Q: How does a binder grip a small greasy patch ringed by charges? This site on dihydroneopterin aldolase from Desulfurobacteriaceae offers methionine, phenylalanine and isoleucine where a loop meets a helix, among acids, lysines and backbone groups that need polar partners. The binder is a nanobody.

Target sequence: MIKRSVFIEGMKLHVKCGVFEEERKLGVQVLIDIRVESTEFVDYQELYELIFKTASEMQFTYLEDLGEILLNKVRKRWNPECIEIKMTKLSVPFQHSFSKAGVNLIWKR

Starting nanobody: QLQLVESGGGLVQAGGSMRLSCAASRNLDNLSMGWHRQAPGKQRELVAKILLRSIYYADSVKGRFTISRDNTKNTVYLQMNSLKVEDTAVYYCAAYDFLDEKHYWGQGTQVTVSS

Predicted structure:
């Protein structure tokens, strides 16, 4: 049996998300990497459009919440075996010494 | 289908407190839940919204109102403190189901703040 997964890496989106009020009002740039392991065929364009629409429709305090919504939508759409999502903020409004910060969500049947 | 039933409204003196409840006919999974209000002659405005851990408040109510949810009771609450006469309105519970992409509304409950 062939196991297959479909992925998108480096999907850059403008998302109204953050603990800081200015992040929610002005938005931040977020990179999304996603991998979907499914026995059903997963169309790259359909996956992209689902992510883009979801991220554009809502405001979030926590990236984890966007991630949970994405997991639930992908599960409903393709009923996959595994989903991995990494979401990276490219900037934060506080002094720091790191290049990136973000969240990983992993869901497995 | 989703049914929303508000309760807890009524008459209260300025400076007082009141808690509104909104019972949903199913679990709150995949729902963005919130409260809107409409004063006489005004447009309906969003007051507060909760989606998972993400919470929004209108500037006019920040620090005075608190939205919360109890998933075991399928209920969302709006705790309203330091009430002002301008908070007088019909308050509506609303939900957006992000899986079916449909909006649902309750019947509304009147809140009247007297000076």

A: It has to cover the nonpolar surface while satisfying the polar groups it buries. The structures, and every judgment of whether binding rises, falls or holds, are computed rather than measured. Numbering is sequential along each chain, with no antibody scheme. Each step starts from the best design so far, the parent sequence.

Q: Is predicted binding lower or higher after Y56Q, in the binder's CDR2?

A: Higher, so Q56 enters the parent sequence. Y56 has no steady contact, and glutamine only grazes target Q59. Elsewhere, binder L52 gains packing on target I69 and binder D100 a salt bridge to target K76, while binder Y96 leaves target M58. The benefit may be indirect.

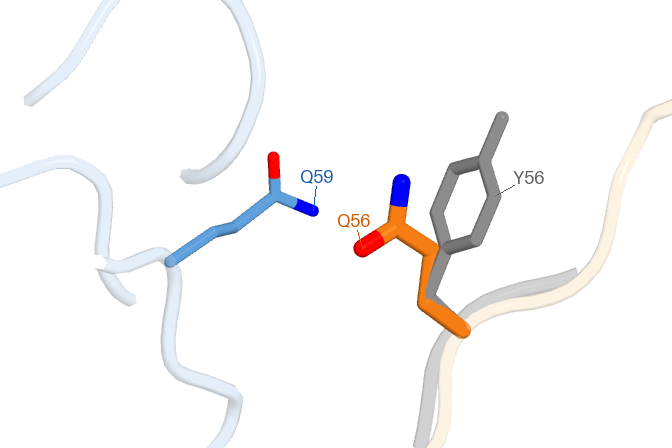
Y56Q beside target Q59, with the old side chain gray, the new one orange and target residues blue. The close-ups each come from a single predicted structure, whose polar contacts are dashed; the text counts only contacts that most of the models share.

Q: Will L99I, in CDR3, let the modelled binder engage the target more strongly?

A: No, about as strongly, and L99 stays. Both isomers lie against target N72, K73 and K76. Isoleucine lacks the backbone hydrogen bond to K76, apparently at little cost.

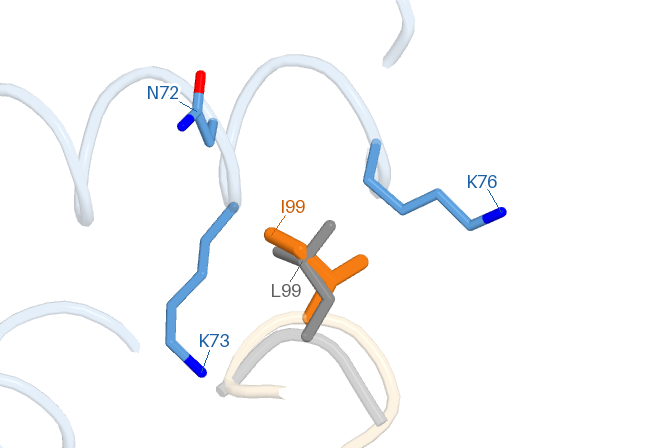
L99I with target N72, K73 and K76.

Q: Do the CDR2 mutations R53H and S54R compromise predicted recognition?

A: Yes, severely, and neither is kept. In the parent sequence, R53 forms salt bridges with target D65 and E68, while S54 nestles against target F60 and T61, hydrogen bonding to D65 and the T61 backbone. The variant cannot be placed reliably. Arginine may be too large for the serine's niche, though the lost salt bridges could also matter.

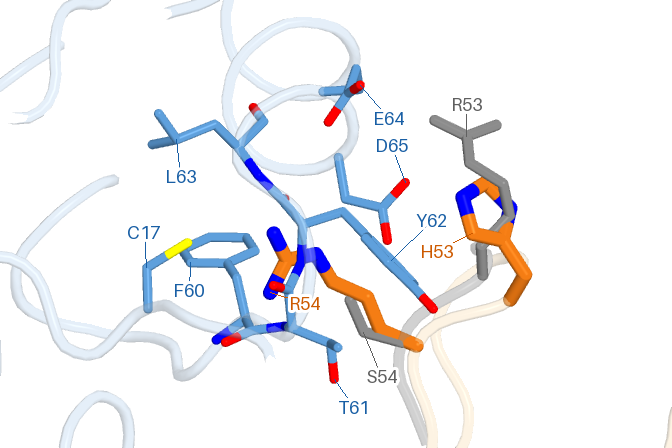
R53H and S54R laid onto the earlier design's pose, near target F60, T61, Y62 and D65.

Q: How does predicted affinity change with S32E in CDR1 and L51V in CDR2?

A: It rises, and both carry forward. E32 rests on target M58, where serine had no steady contact. V51 keeps M58 but gives up leucine's contacts with target F60 and I69. Binder S54 gains a hydrogen bond to the target Y62 backbone, and the binder I55 backbone gains one to target T61. A smaller residue may let CDR2 settle closer, but the two mutations share the credit.

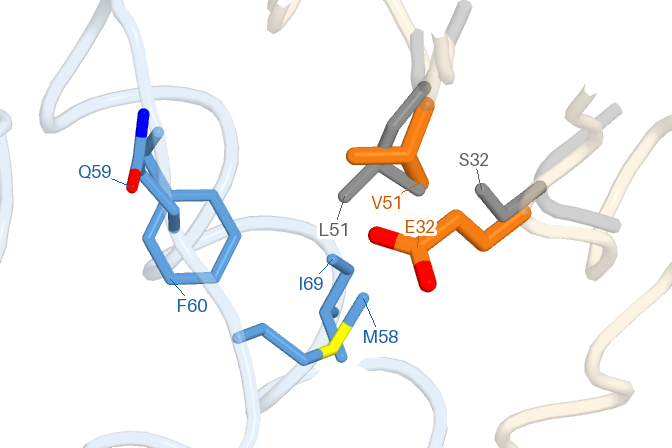
S32E and L51V with target M58, Q59, F60 and I69.

Q: With L52I and S54T in CDR2, is the binder predicted to be worse than the parent sequence?

A: Yes, it is worse, so both are dropped. I52 loses leucine's contact with target E68. T54 still hydrogen bonds to target T61, but lacks serine's bonds to target D65 and Y62, and neighboring backbone bonds disappear too. Branching close to the backbone may distort this snug turn.

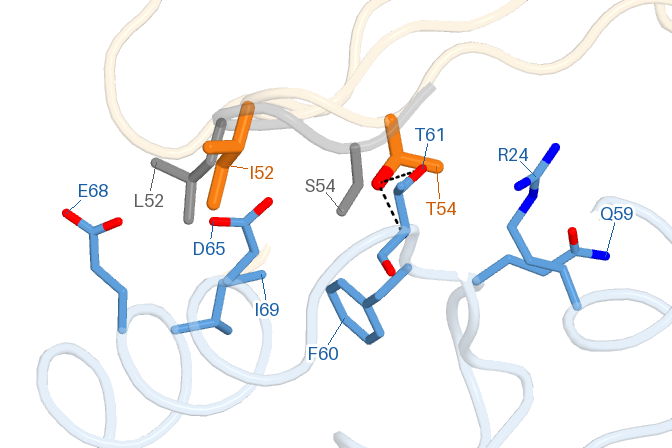
L52I and S54T with target F60, T61, D65, E68 and I69.

Q: Should we expect improvement from I55E in CDR2 with F98K in CDR3?

A: No, expect a steep decline, and the parent sequence stands. Binder I55 bonds to target T61 through its backbone, and binder F98 covers target M58, I69 and K73. No dependable arrangement emerges for the variant. Putting a charge on that nonpolar patch is a plausible cause, although I55E may contribute.

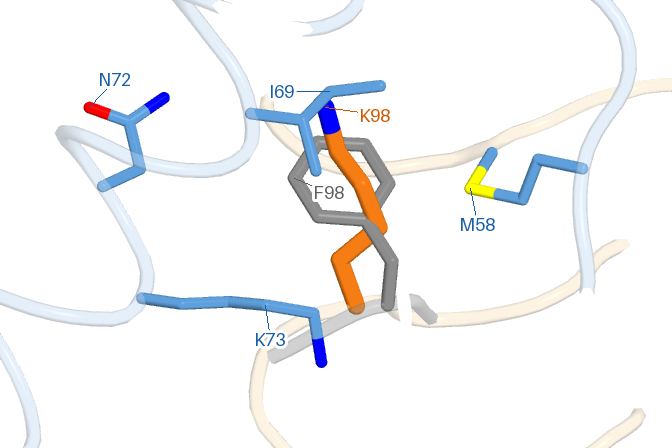
F98K laid onto the earlier design's pose, among target M58, I69, N72 and K73.

Q: Is computed binding lower or higher after S54R together with Y96R in CDR3?

A: Much lower, and both are discarded. The mutations replace the serine bonded to target T61, Y62 and D65, and a tyrosine that hydrogen bonds to target E57. The new contacts are too uncertain to describe, but crowding at binder position 54 is again a suspect.

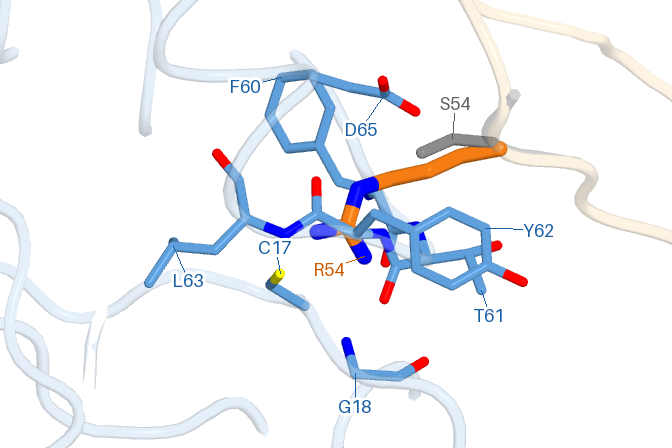
S54R laid onto the earlier design's pose, near target F60, T61, Y62 and D65.

Q: Will V51M and I55L, both in CDR2, give stronger engagement?

A: No, the prediction is weaker, so V51 and I55 remain. M51 reaches beyond target M58 to F60 and I69, and L55 preserves the backbone bond to target T61. However, binder S54 loses its bond to target Y62, and binder L52 and F98 lose target I69 and M58, respectively. The longer side chain seems to gain contact at its neighbors' expense.

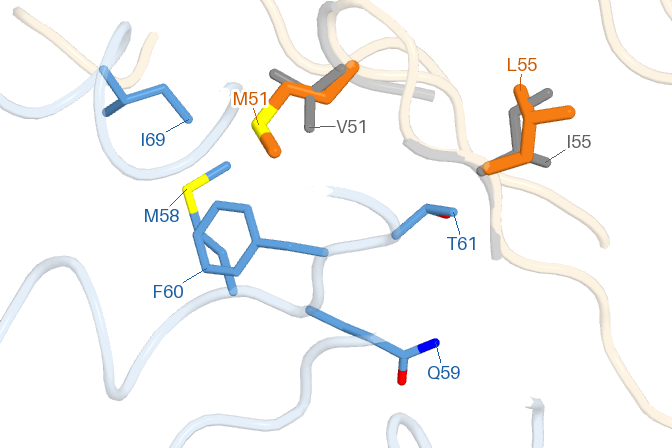
V51M and I55L with target M58, F60, T61 and I69.

Q: Do R53K in CDR2 and D100E in CDR3 compromise recognition?

A: No, predicted recognition improves, and both join the parent sequence. Binder K53 retains packing on target Y62 and the backbone bond to target D65, but not arginine's salt bridge. E100 pairs with target K76 as aspartate did, and binder K49 gains a hydrogen bond to target Q59. These contacts do not clearly explain the gain.

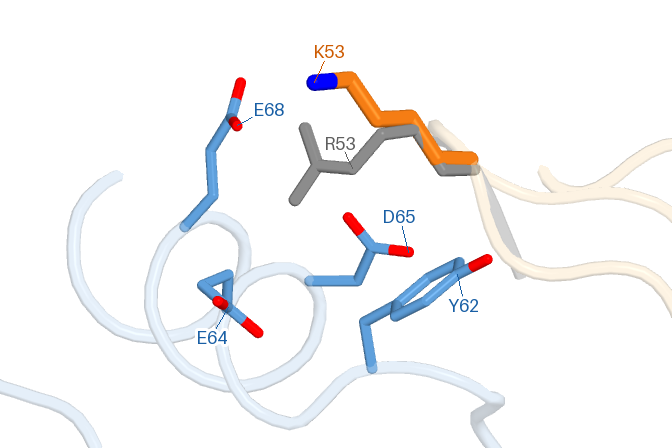
R53K with target Y62, E64, D65 and E68.

Q: What happens to predicted affinity with E32R in CDR1 and K49Q in CDR2?

A: It falls, and neither is retained. R32 still touches target M58 and adds a hydrogen bond to the target E57 backbone. Q49 trades lysine's bond to target Q59 for packing on M58. That lost bond or the rearranged charges may outweigh the additions.

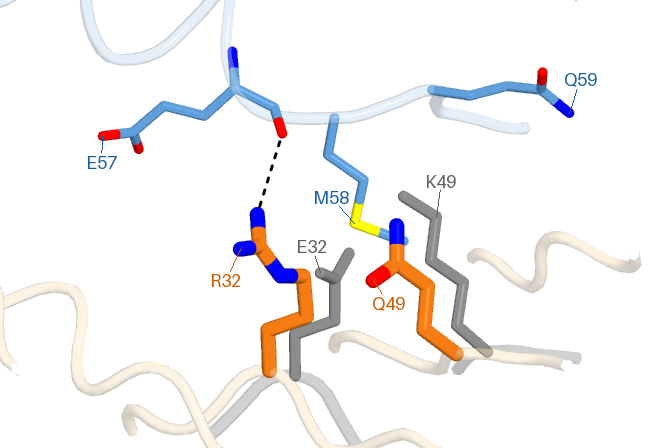
E32R and K49Q with target E57, M58 and Q59.

Q: Is the modelled binder worse after the CDR2 pair V51R and Q56W?

A: Yes, far worse, leaving the parent sequence unchanged. There, V51 sits against target F60 and Q56 brushes target Q59. The variant has no trustworthy placement. A long, charged arginine probably suits the nonpolar patch poorly, though tryptophan's effect cannot be separated.

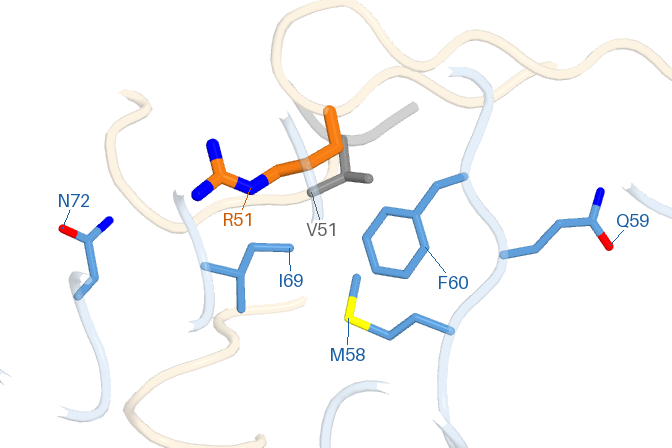
V51R with target M58, F60 and I69.

Q: If we introduce N30T in CDR1 and S54L in CDR2, should the binder improve?

A: No, expect a large decline, so neither stays. Binder N30 only skims target N72, whereas S54 is closely bonded to the target loop and D65. The variant's position is unresolved, but leucine adds bulk and removes the hydroxyl, making it the likelier cause.

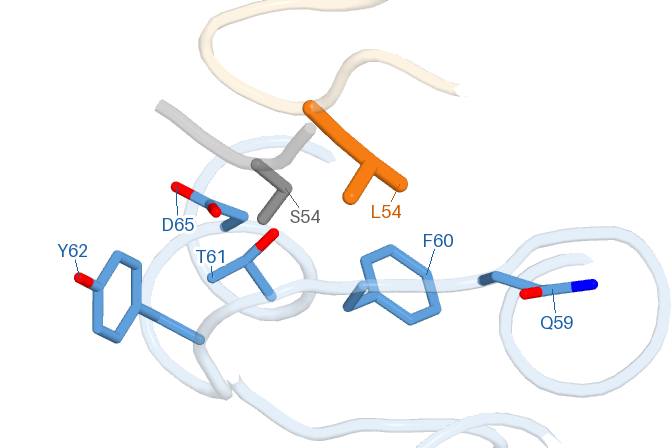
S54L with target F60, T61, Y62 and D65.

Q: Is predicted binding lower or higher after N30L in CDR1 and V51L in CDR2?

A: Far lower, and both are rejected. L30 packs against target I69 and N72, while L51 touches target M58 and I69 instead of F60. Binder K49 loses its bond to target Q59, and the binder's framework D59 loses a salt bridge to target K25. Two leucines meeting at I69 may shift the binder, but the contacts hardly explain so large a drop.

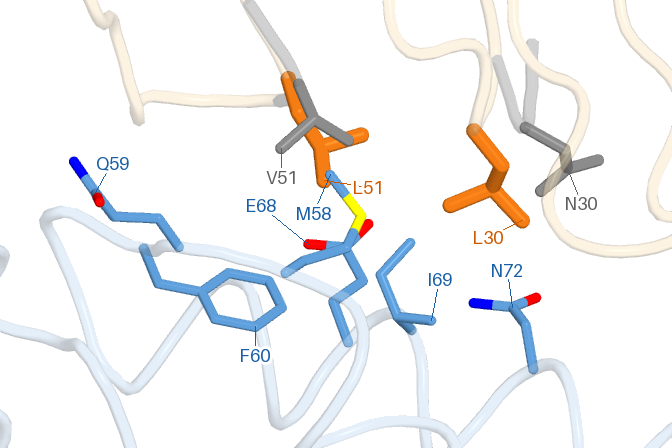
N30L and V51L with target M58, F60, I69 and N72.

Q: Will Q56E in CDR2 and Y96G in CDR3 let the binder engage more strongly?

A: No, less strongly in the prediction, so the parent sequence holds. E56 makes fuller contact with target Q59, but binder K49 loses its bond there. Glycine removes tyrosine's light touch on target E57 and M58, and binder F98 also leaves M58. The tyrosine may help support CDR3.

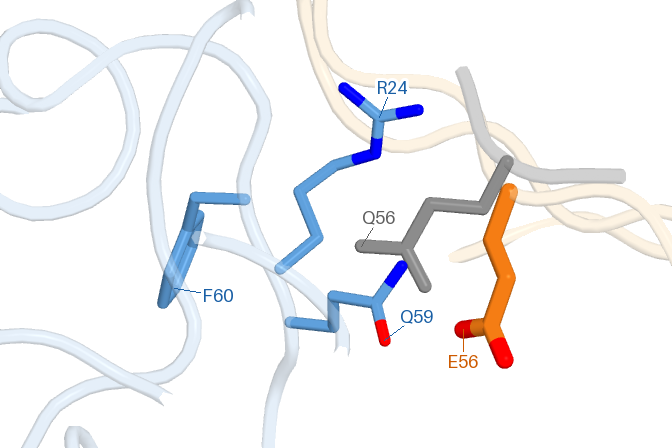
Q56E with target R24, Q59 and F60.

Q: Do S54F and Q56R, in CDR2, compromise computed recognition?

A: Yes, greatly, and neither carries forward. No convincing complex is predicted. Q56 has only a marginal contact with target Q59 to lose, so suspicion falls on phenylalanine, whose ring cannot reproduce serine's hydrogen bonding around target T61, Y62 and D65.

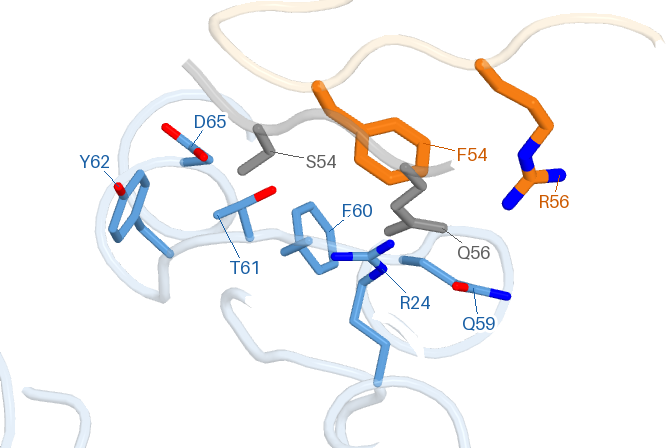
S54F and Q56R with target Q59, F60, T61, Y62 and D65.

Q: Describe the change in predicted affinity from N30F in CDR1 and F98Y in CDR3.

A: It rises, and both are kept. F30 lies against target N72, which asparagine scarcely reached. Y98 preserves the ring's contacts with target M58 and I69, adds packing on K73 and hydrogen bonds to N72. Binder V51 also gains target I69. Tyrosine seems suited to this border between nonpolar and polar surface, though either mutation could drive the gain.

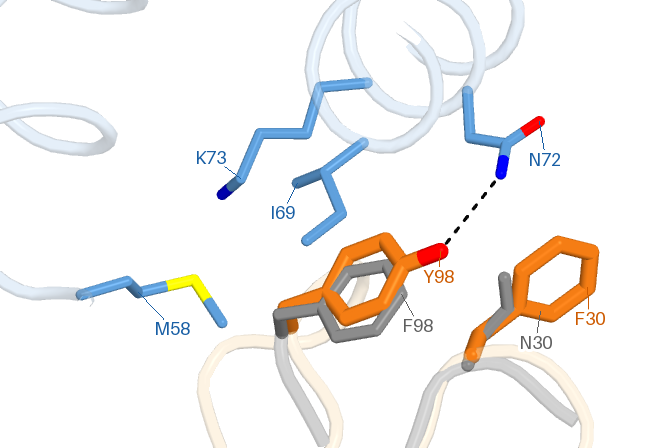
N30F and F98Y with target M58, I69, N72 and K73.

Q: Which design ranks best overall?

A: The one from that step, carrying N30F, S32E, L51V, R53K, Y56Q, F98Y and D100E. It is predicted to bind far better than the start, with a confidently modelled interface.

Final sequence: QLQLVESGGGLVQAGGSMRLSCAASRNLDFLEMGWHRQAPGKQRELVAKIVLKSIQYADSVKGRFTISRDNTKNTVYLQMNSLKVEDTAVYYCAAYDYLEEKHYWGQGTQVTVSS

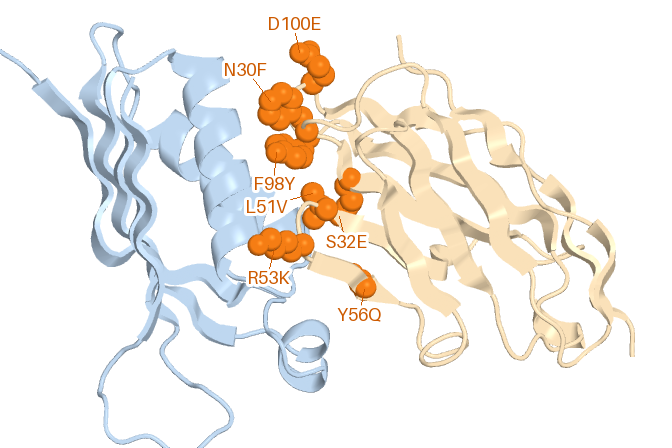
The final complex, with the target pale blue, the binder pale orange and side chains that differ from the start as orange spheres.

Q: What does this target want from a binder?

A: The predictions favor a CDR2 fitted closely against the target loop, with serine at binder position 54 bonding to target T61, Y62 and D65, and a compact valine at 51. Along the helix, they favor binder L52, an aromatic residue at 98 over target M58 and I69, best as Y98 paired with F30, and leucine or isoleucine at 99. Around the rim, binder K49 bonds to target Q59, binder Q56 does better than tyrosine, and the binder's acidic E100 and E101 meet target K76, K53 and K73.

They disfavor anything larger than serine at binder position 54, longer side chains at 51, lysine at 98, and arginine or glycine at 96. Those warnings are inferences from paired mutations, but they suggest that added contact helps little if it disturbs the hydrogen bonds to the target loop.